Sequence variants of a minibinder against a Clostridium putative Se/S carrier protein-like domain

The target is a putative Se/S carrier protein-like domain-containing protein from Clostridium, possibly a single domain of it: MDNSCIAIFASSSSSLHMFKILKDNYLNVELIPTPCTISAGCSRAIKFPSEYLDKIKEYIEDGKLNVKGIYEKVYTSRTFYYKKVY

The starting design is a 64-residue minibinder: SSFFDFLRAHPKNVAAIFIDEFRRLARKEGRPETRSGFRRFLRRKLGPNLAESIADAIAEQVLN

Co-folded model of the target and the binder:
Amino acid sequence: MDNSCIAIFASSSSSLHMFKILKDNYLNVELIPTPCTISAGCSRAIKFPSEYLDKIKEYIEDGKLNVKGIYEKVYTSRTFYYKKVY
Amino acid sequence: SSFFDFLRAHPKNVAAIFIDEFRRLARKEGRPETRSGFRRFLRRKLGPNLAESIADAIAEQVLN
């Protein structure tokens, strides 16, 4: 079980700008395919530890990035689901 | 610019993000998802020099 979130941006440009900001600030993140349960289209999401959530919200607001949403992975006894948290 | 320098430094990640956008656009327009099409898409998005660097990072087996 890990405490992780995923951020989904409305454009490739917004995704790349966030990825650059995170690299510039030495925050380790992963690019993953967006889960189909969240988005119908092909896209990439940024997966990050939940502890970065407040920082990532600040970067989105400061950079005026076009974000679709941030989702937290919530585990149940047998599986998990994504809960929108931003 | 430092943003384009960043893109040039991370070509596989950039290609992965743009290839998803290219596939969505090609499917919407009923066009084939080919390497020549992707290269042309990247040239429009990034200009010719950066596009070649990014396109070269995609393994041949990913697109036709």

The site on the target comprises a helical face bearing Ser12, Ser15, Leu16, Phe19, Lys20 and Lys23, the strand residues Leu31 and Arg44, and the loop residues Cys42 and Ser43. The binder meets it with helices 1 and 2. All structures and binding effects described here are computed, and none is measured. Each trial applies mutations to the baseline, meaning the best binder so far.

Trial 1 tests Phe3His/Phe6Lys/Arg24Ile. On helix 1, Phe3 lies against target Leu16 and His17, and Phe6 against target Phe19, Lys20 and Lys23. Arg24, on helix 2, hydrogen-bonds to the backbone of target Cys42. The combination is predicted to be strongly damaging. No reliable binding mode emerges, plausibly because polar groups replace two hydrophobic rings and an isoleucine side chain cannot donate a hydrogen bond.

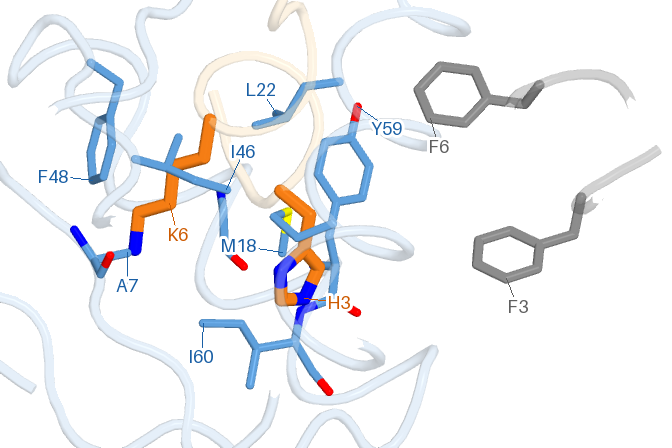
Phe3His/Phe6Lys, with old side chains gray, new ones orange and target residues, including Met18, Leu22 and Ile46, blue. These views use one predicted model apiece and draw its polar contacts as dashes; the text counts only contacts that most of the models share.

Trial 2 introduces Ser2Leu/Asp20Ala/Arg24Leu. Ser2 grazes target Lys20, while Asp20 contacts target Cys42 and Ser43 and forms a salt bridge with target Arg44, beside the Arg24 hydrogen bond. The variant is computed to be highly unfavorable and cannot be placed on the target with confidence. Aliphatic side chains at 20 and 24 probably leave the target loop without polar partners.

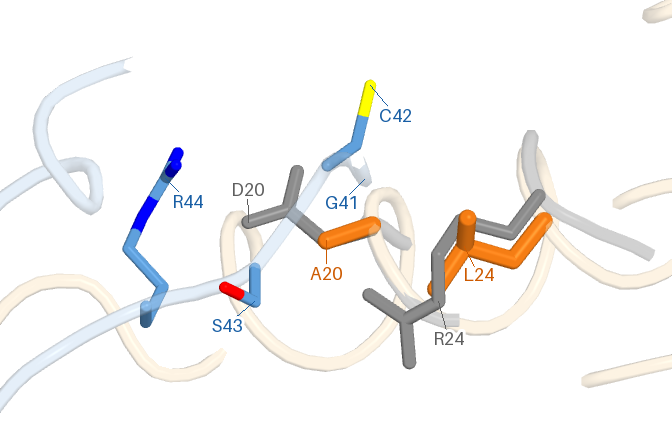
Asp20Ala/Arg24Leu with target Gly41, Cys42, Ser43 and Arg44.

In trial 3, Phe3His/Phe6Gln/Val14Glu changes both helix 1 rings that rest on the target helix, along with a valine touching target Leu16. It is predicted to destabilize the complex severely. The bound arrangement is uncertain, but lost nonpolar surface and a charge beside a leucine are likely costs.

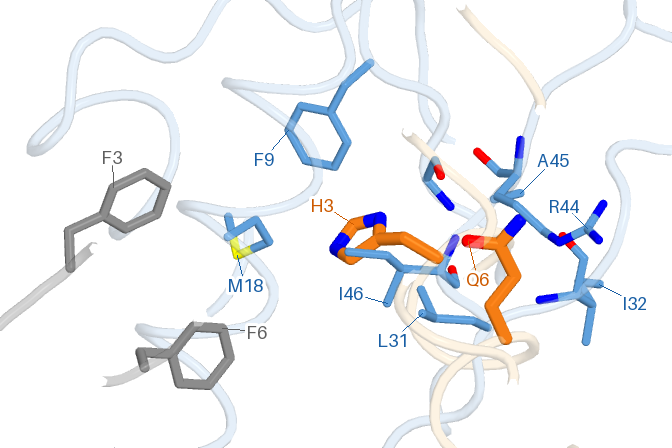
Phe3His/Phe6Gln with target residues including Met18, Leu31 and Arg44.

Trial 4 makes Asn13Pro/Arg39Lys/Leu63Phe. Asn13, early in helix 2, touches target Phe19 and Leu31, whereas Arg39 in helix 3 and Leu63 in the terminal loop have no persistent target contact. The set is predicted to be advantageous and becomes the baseline. Pro13 retains only target Phe19, and the other two positions remain off the interface. Binder Ile17 gains a backbone hydrogen bond to target Ser12 but leaves target Arg44, while binder Phe3 loses target His17 and binder Val14 loosens from target Leu16. Proline may suit the start of a helix, but the contacts do not clearly explain the gain or assign it to one mutation.

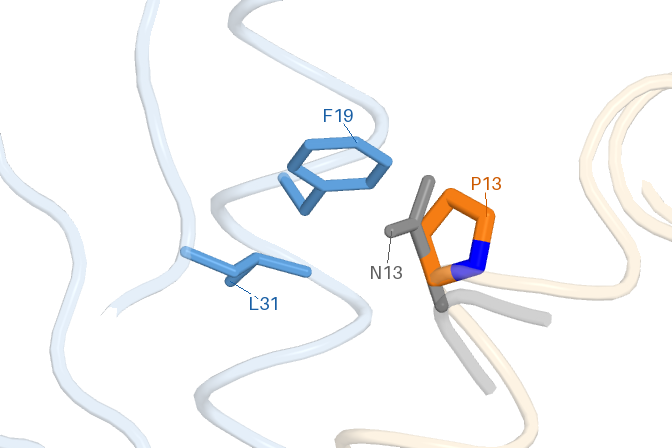
Asn13Pro with target Phe19 and Leu31.

Trial 5 applies Phe6Tyr/Pro13Tyr/Ala16Asp to this baseline. Phe6 and Pro13 share target Phe19, and Ala16 just reaches target Arg44. The mutations are predicted to be very harmful. The binder adopts a different pose, with Tyr6 against target Ser12, Ser13 and Leu16, Tyr13 skimming target Leu16 and His17, and Asp16 lacking a steady partner. Two tyrosines may not fit around target Phe19 in the earlier orientation.

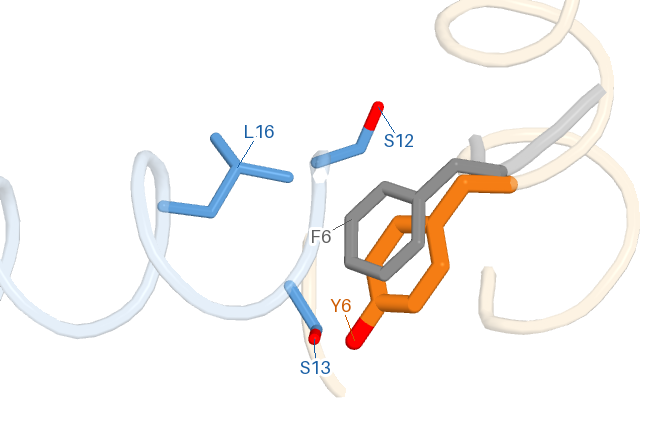
Phe6Tyr with target Ser12, Ser13 and Leu16.

Trial 6 examines Phe3Asp/Ile17Trp/Phe18His. Phe3 now contacts target Leu16 and Lys20, Ile17 sits among target Ser12, Ser15, Leu16 and Leu31, and Phe18 covers target Ser12 and Leu16. The result is computed to be strongly unfavorable, with no dependable pose. Tryptophan may be too bulky for the central position, and the other mutations put polar groups around target Leu16.

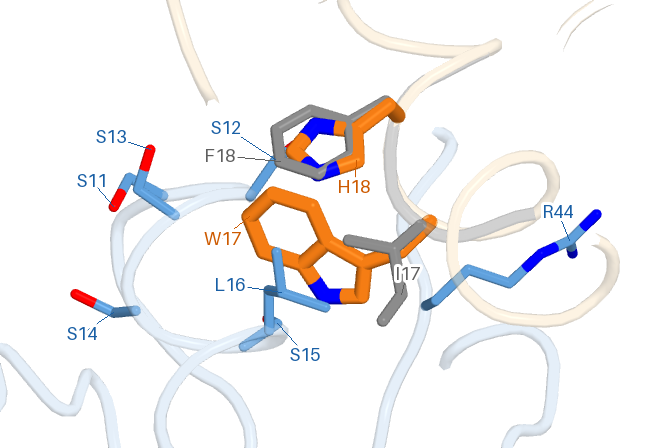
Ile17Trp/Phe18His with target Ser11 through Leu16 and Arg44.

Trial 7 combines Pro13Ala/Lys39Arg/Lys45Glu. Pro13 touches target Phe19, and neither helix 3 lysine steadily engages the target. This variant is predicted to be severely damaging and yields no convincing complex. The contacts do not account for so large an effect. Since Arg39 is also in the starting design, the smaller residue at 13 or the charge reversal at 45 is the likelier cause.

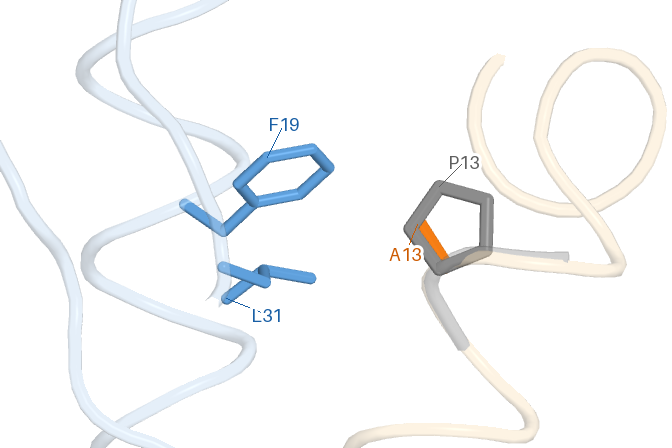
Pro13Ala with target Phe19 and Leu31.

Trial 8 tests Phe6Leu/Asp20Arg/Leu46Ile. Phe6 spans target Phe19, Lys20 and Lys23, Asp20 rests on target Cys42, and Leu46 in helix 3 brushes target Leu16. Together the mutations are predicted to destabilize the complex greatly, and the binder's position is unresolved. Arg20 could be repelled by target Arg44, and leucine may cover less of the target helix than an aromatic ring.

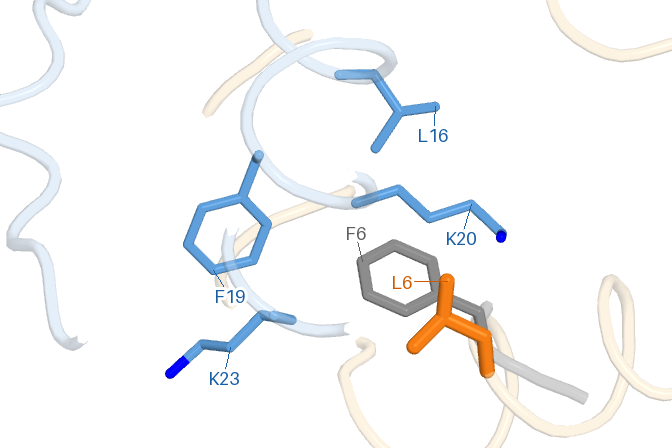
Phe6Leu with target Leu16, Phe19, Lys20 and Lys23.

In trial 9, Asp20Ser/Glu21Pro/Lys45Arg replaces the aspartate at target Cys42, a glutamate that hydrogen-bonds to target Ser12, and a lysine outside the interface. The change is computed to be highly unfavorable. Ser20 forms a hydrogen bond to the backbone of target Cys42, but binder Arg24 loses its own, and Pro21 scarcely meets target Ser12. Besides removing a hydrogen-bonding side chain, proline probably strains the middle of helix 2.

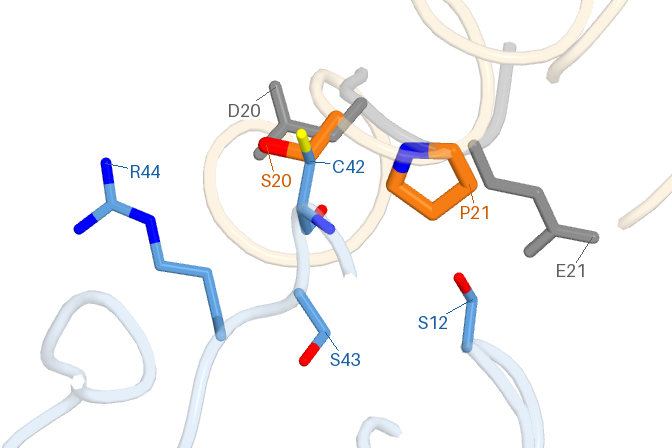
Asp20Ser/Glu21Pro with target Ser12, Cys42, Ser43 and Arg44.

Trial 10 introduces Phe3Gln/Ala16Gln/Phe18Ile. Both phenylalanines press against target Leu16, and Ala16 lightly touches target Arg44. The set is predicted to be very harmful, leaving no well-defined pose. Although isoleucine keeps position 18 hydrophobic, the loss of two rings may leave target Leu16 poorly enclosed.

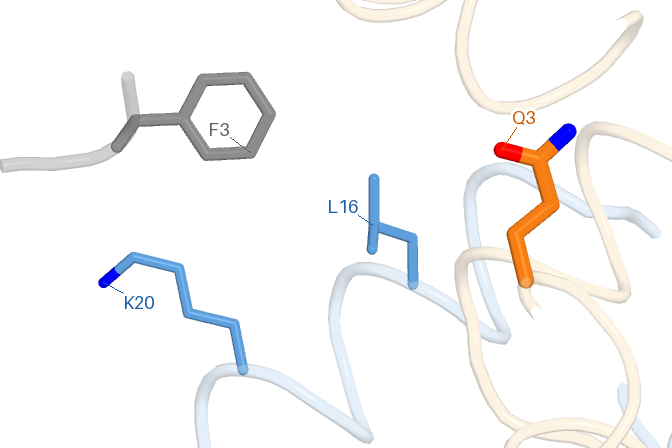
Phe3Gln with target Leu16 and Lys20.

Trial 11 makes Val14Ile/Phe18Ala/Asp20Ser. Val14 has marginal contact with target Leu16, Phe18 lies over target Ser12 and Leu16, and Asp20 adjoins target Cys42. These mutations are predicted to be strongly damaging, and no trustworthy binding mode is found. One extra carbon at 14 is unlikely to fill the space vacated at 18, and serine removes a negative charge near target Arg44.

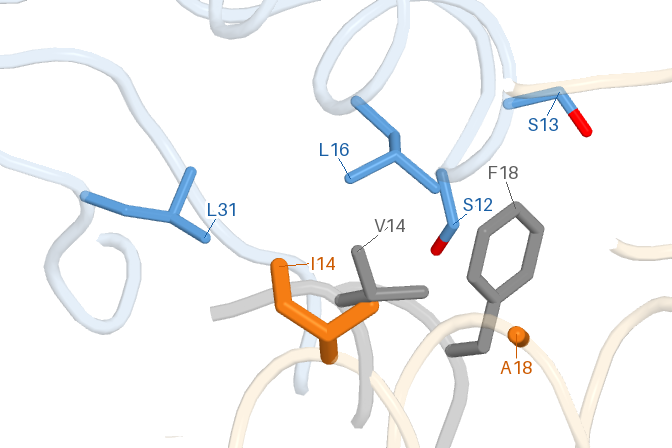
Phe18Ala/Val14Ile with target Ser12, Ser13, Leu16 and Leu31.

Trial 12 examines Pro13Ala/Ala16Leu/Ile17Met, all on helix 2. Pro13 meets target Phe19, Ala16 grazes target Arg44, and Ile17 contacts target Ser12, Ser15, Leu16 and Leu31. The variant is computed to be unfavorable. Positions 13 and 16 keep their contacts. Met17 preserves the backbone hydrogen bond but trades packing against target Ser12 for target Phe19, and binder Arg24 loses its bond to target Cys42. Flexible methionine may seat the helix less firmly than branched isoleucine.

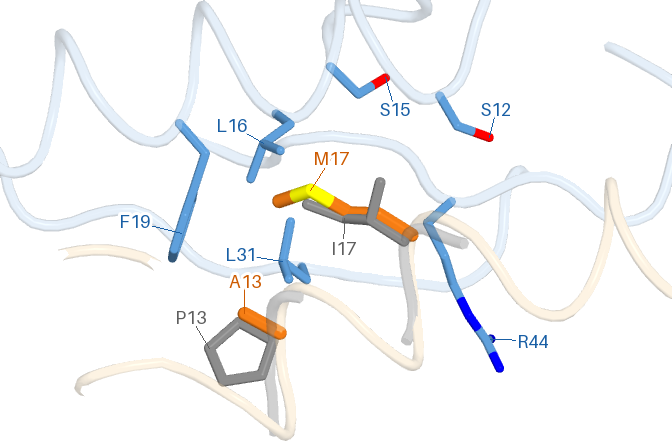
Ile17Met/Pro13Ala with target Ser12, Ser15, Leu16, Phe19, Leu31 and Arg44.

Trial 13 combines Pro13Asn/Ala16Leu/Lys39Arg, changing the proline at target Phe19, the alanine near target Arg44 and a lysine away from the site. It is predicted to stabilize the complex, and all three mutations enter the baseline. Asn13 again reaches both target Phe19 and Leu31, and binder Leu16 lies against target Arg44. Binder Phe6, Ile17 and Asp20 add contacts with target Leu16, Phe19 and Ser43, respectively. Leucine plausibly covers the aliphatic part of the arginine, but it is also present in trial 12, so any benefit can be offset or depends on its neighbors.

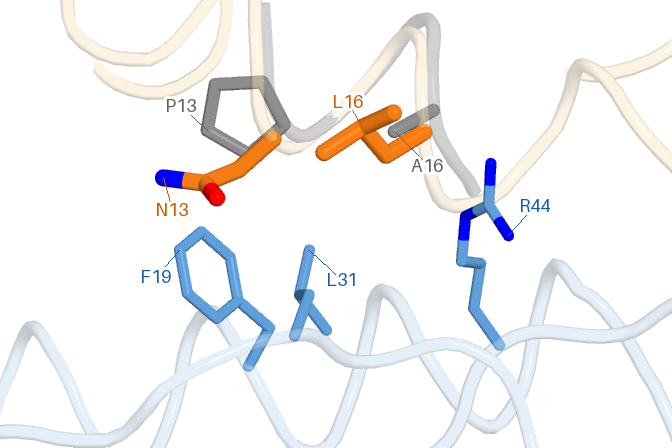
Pro13Asn/Ala16Leu with target Phe19, Leu31 and Arg44.

Trial 14 applies Phe3Tyr/Asn13Glu/Ala51Pro to the updated baseline. Phe3 touches target Leu16, Asn13 touches target Phe19 and Leu31, and Ala51 occupies a loop off the interface. The outcome is computed to be strongly unfavorable, with no reliable placement of the binder. A carboxylate beside two hydrophobic residues is a plausible cause, although the added hydroxyl or the loop proline could contribute.

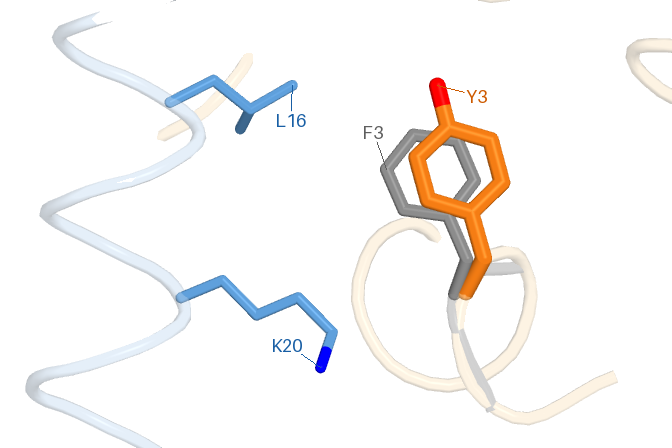
Phe3Tyr with target Leu16 and Lys20.

Trial 15 tests Phe6Gln/Ile17Arg/Glu21Ser. Phe6 and Ile17 both contact target Leu16 and Phe19, among others, and Glu21 hydrogen-bonds to target Ser12. The mutations are predicted to be severely harmful, and the bound geometry is undetermined. Arginine would bring a charge into the hydrophobic center, glutamine offers less nonpolar surface, and serine may be too short to keep the hydrogen bond.

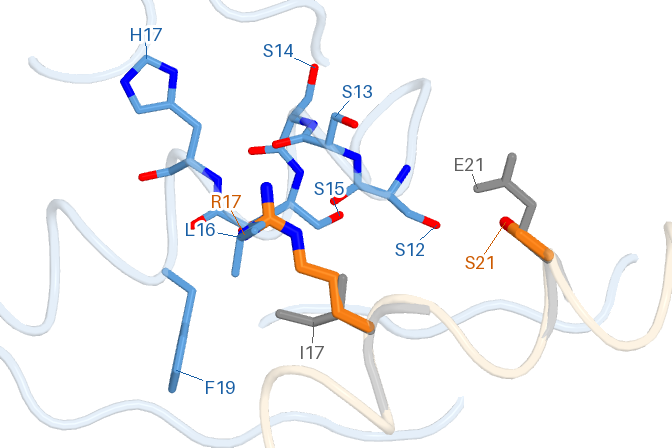
Ile17Arg/Glu21Ser with target Ser12 through His17 and Phe19.

Trial 16 introduces Lys12Arg/Asn13Ala/Ile17Met. Lys12 has no lasting target contact, while Asn13 and Ile17 share target Phe19 and Leu31. The set is predicted to destabilize the complex. Arg12 stays off the interface, Ala13 loses target Leu31, and binder Asp20 loses target Ser43. Met17 keeps its backbone hydrogen bond to target Ser12 but no longer packs there. As in trial 12, Ala13 with Met17 appears to fit less well, though their effects cannot be separated.

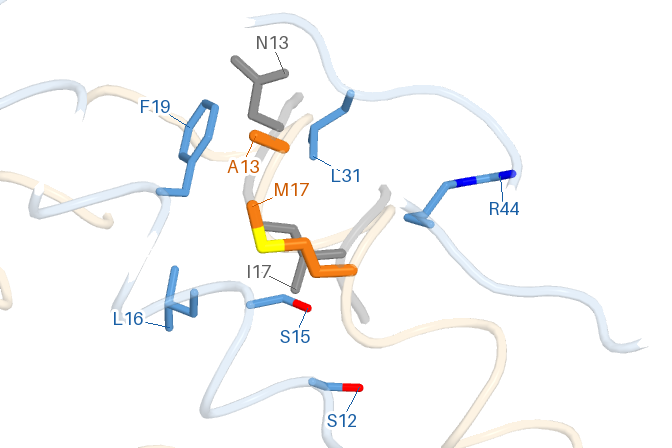
Ile17Met/Asn13Ala with target Ser12, Ser15, Leu16, Phe19, Leu31 and Arg44.

The best design overall is that of trial 13: SSFFDFLRAHPKNVALIFIDEFRRLARKEGRPETRSGFRRFLRRKLGPNLAESIADAIAEQVFN

It is computed to be far more favorable than the start and has a confidently predicted interface. Because positions 13 and 39 return to their starting residues, the net change is Ala16Leu/Leu63Phe. Only position 16 contacts the target, but neither mutation is tested alone.

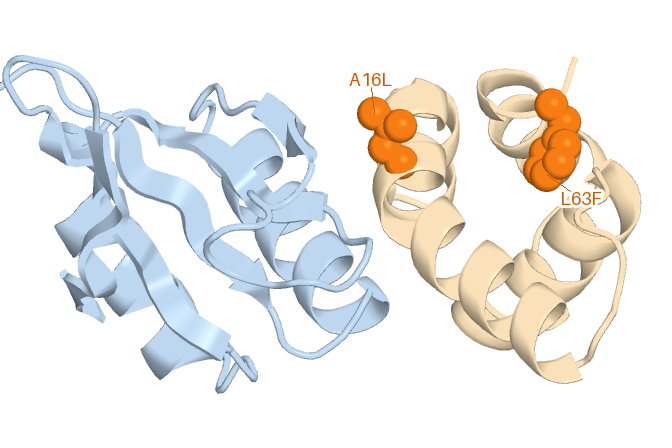
The whole final complex, with the target pale blue, the binder pale orange and the side chains that differ from the start as orange spheres.

The predictions favor a binder that surrounds target Leu16 and Phe19 with hydrophobic side chains: phenylalanines at 3, 6 and 18, leucine at 7 and isoleucine at the central position 17. At the rim, binder His10 meets target Phe19 and Lys23, neutral Asn13 spans target Phe19 and Leu31, and binder Leu16 rests on target Arg44. Proline at 13 is also compatible with a modelled complex. The polar end of the site is best matched by binder Asp20 pairing with target Arg44, binder Glu21 bonding to target Ser12, and binder Arg24 bonding to the backbone of target Cys42. Although individual effects are inferred from grouped mutations, the predictions argue against smaller or more polar replacements for the interface phenylalanines, bulky, flexible or charged residues at 17, proline in the middle of helix 2, and loss of the charged side chains at 20, 21 and 24.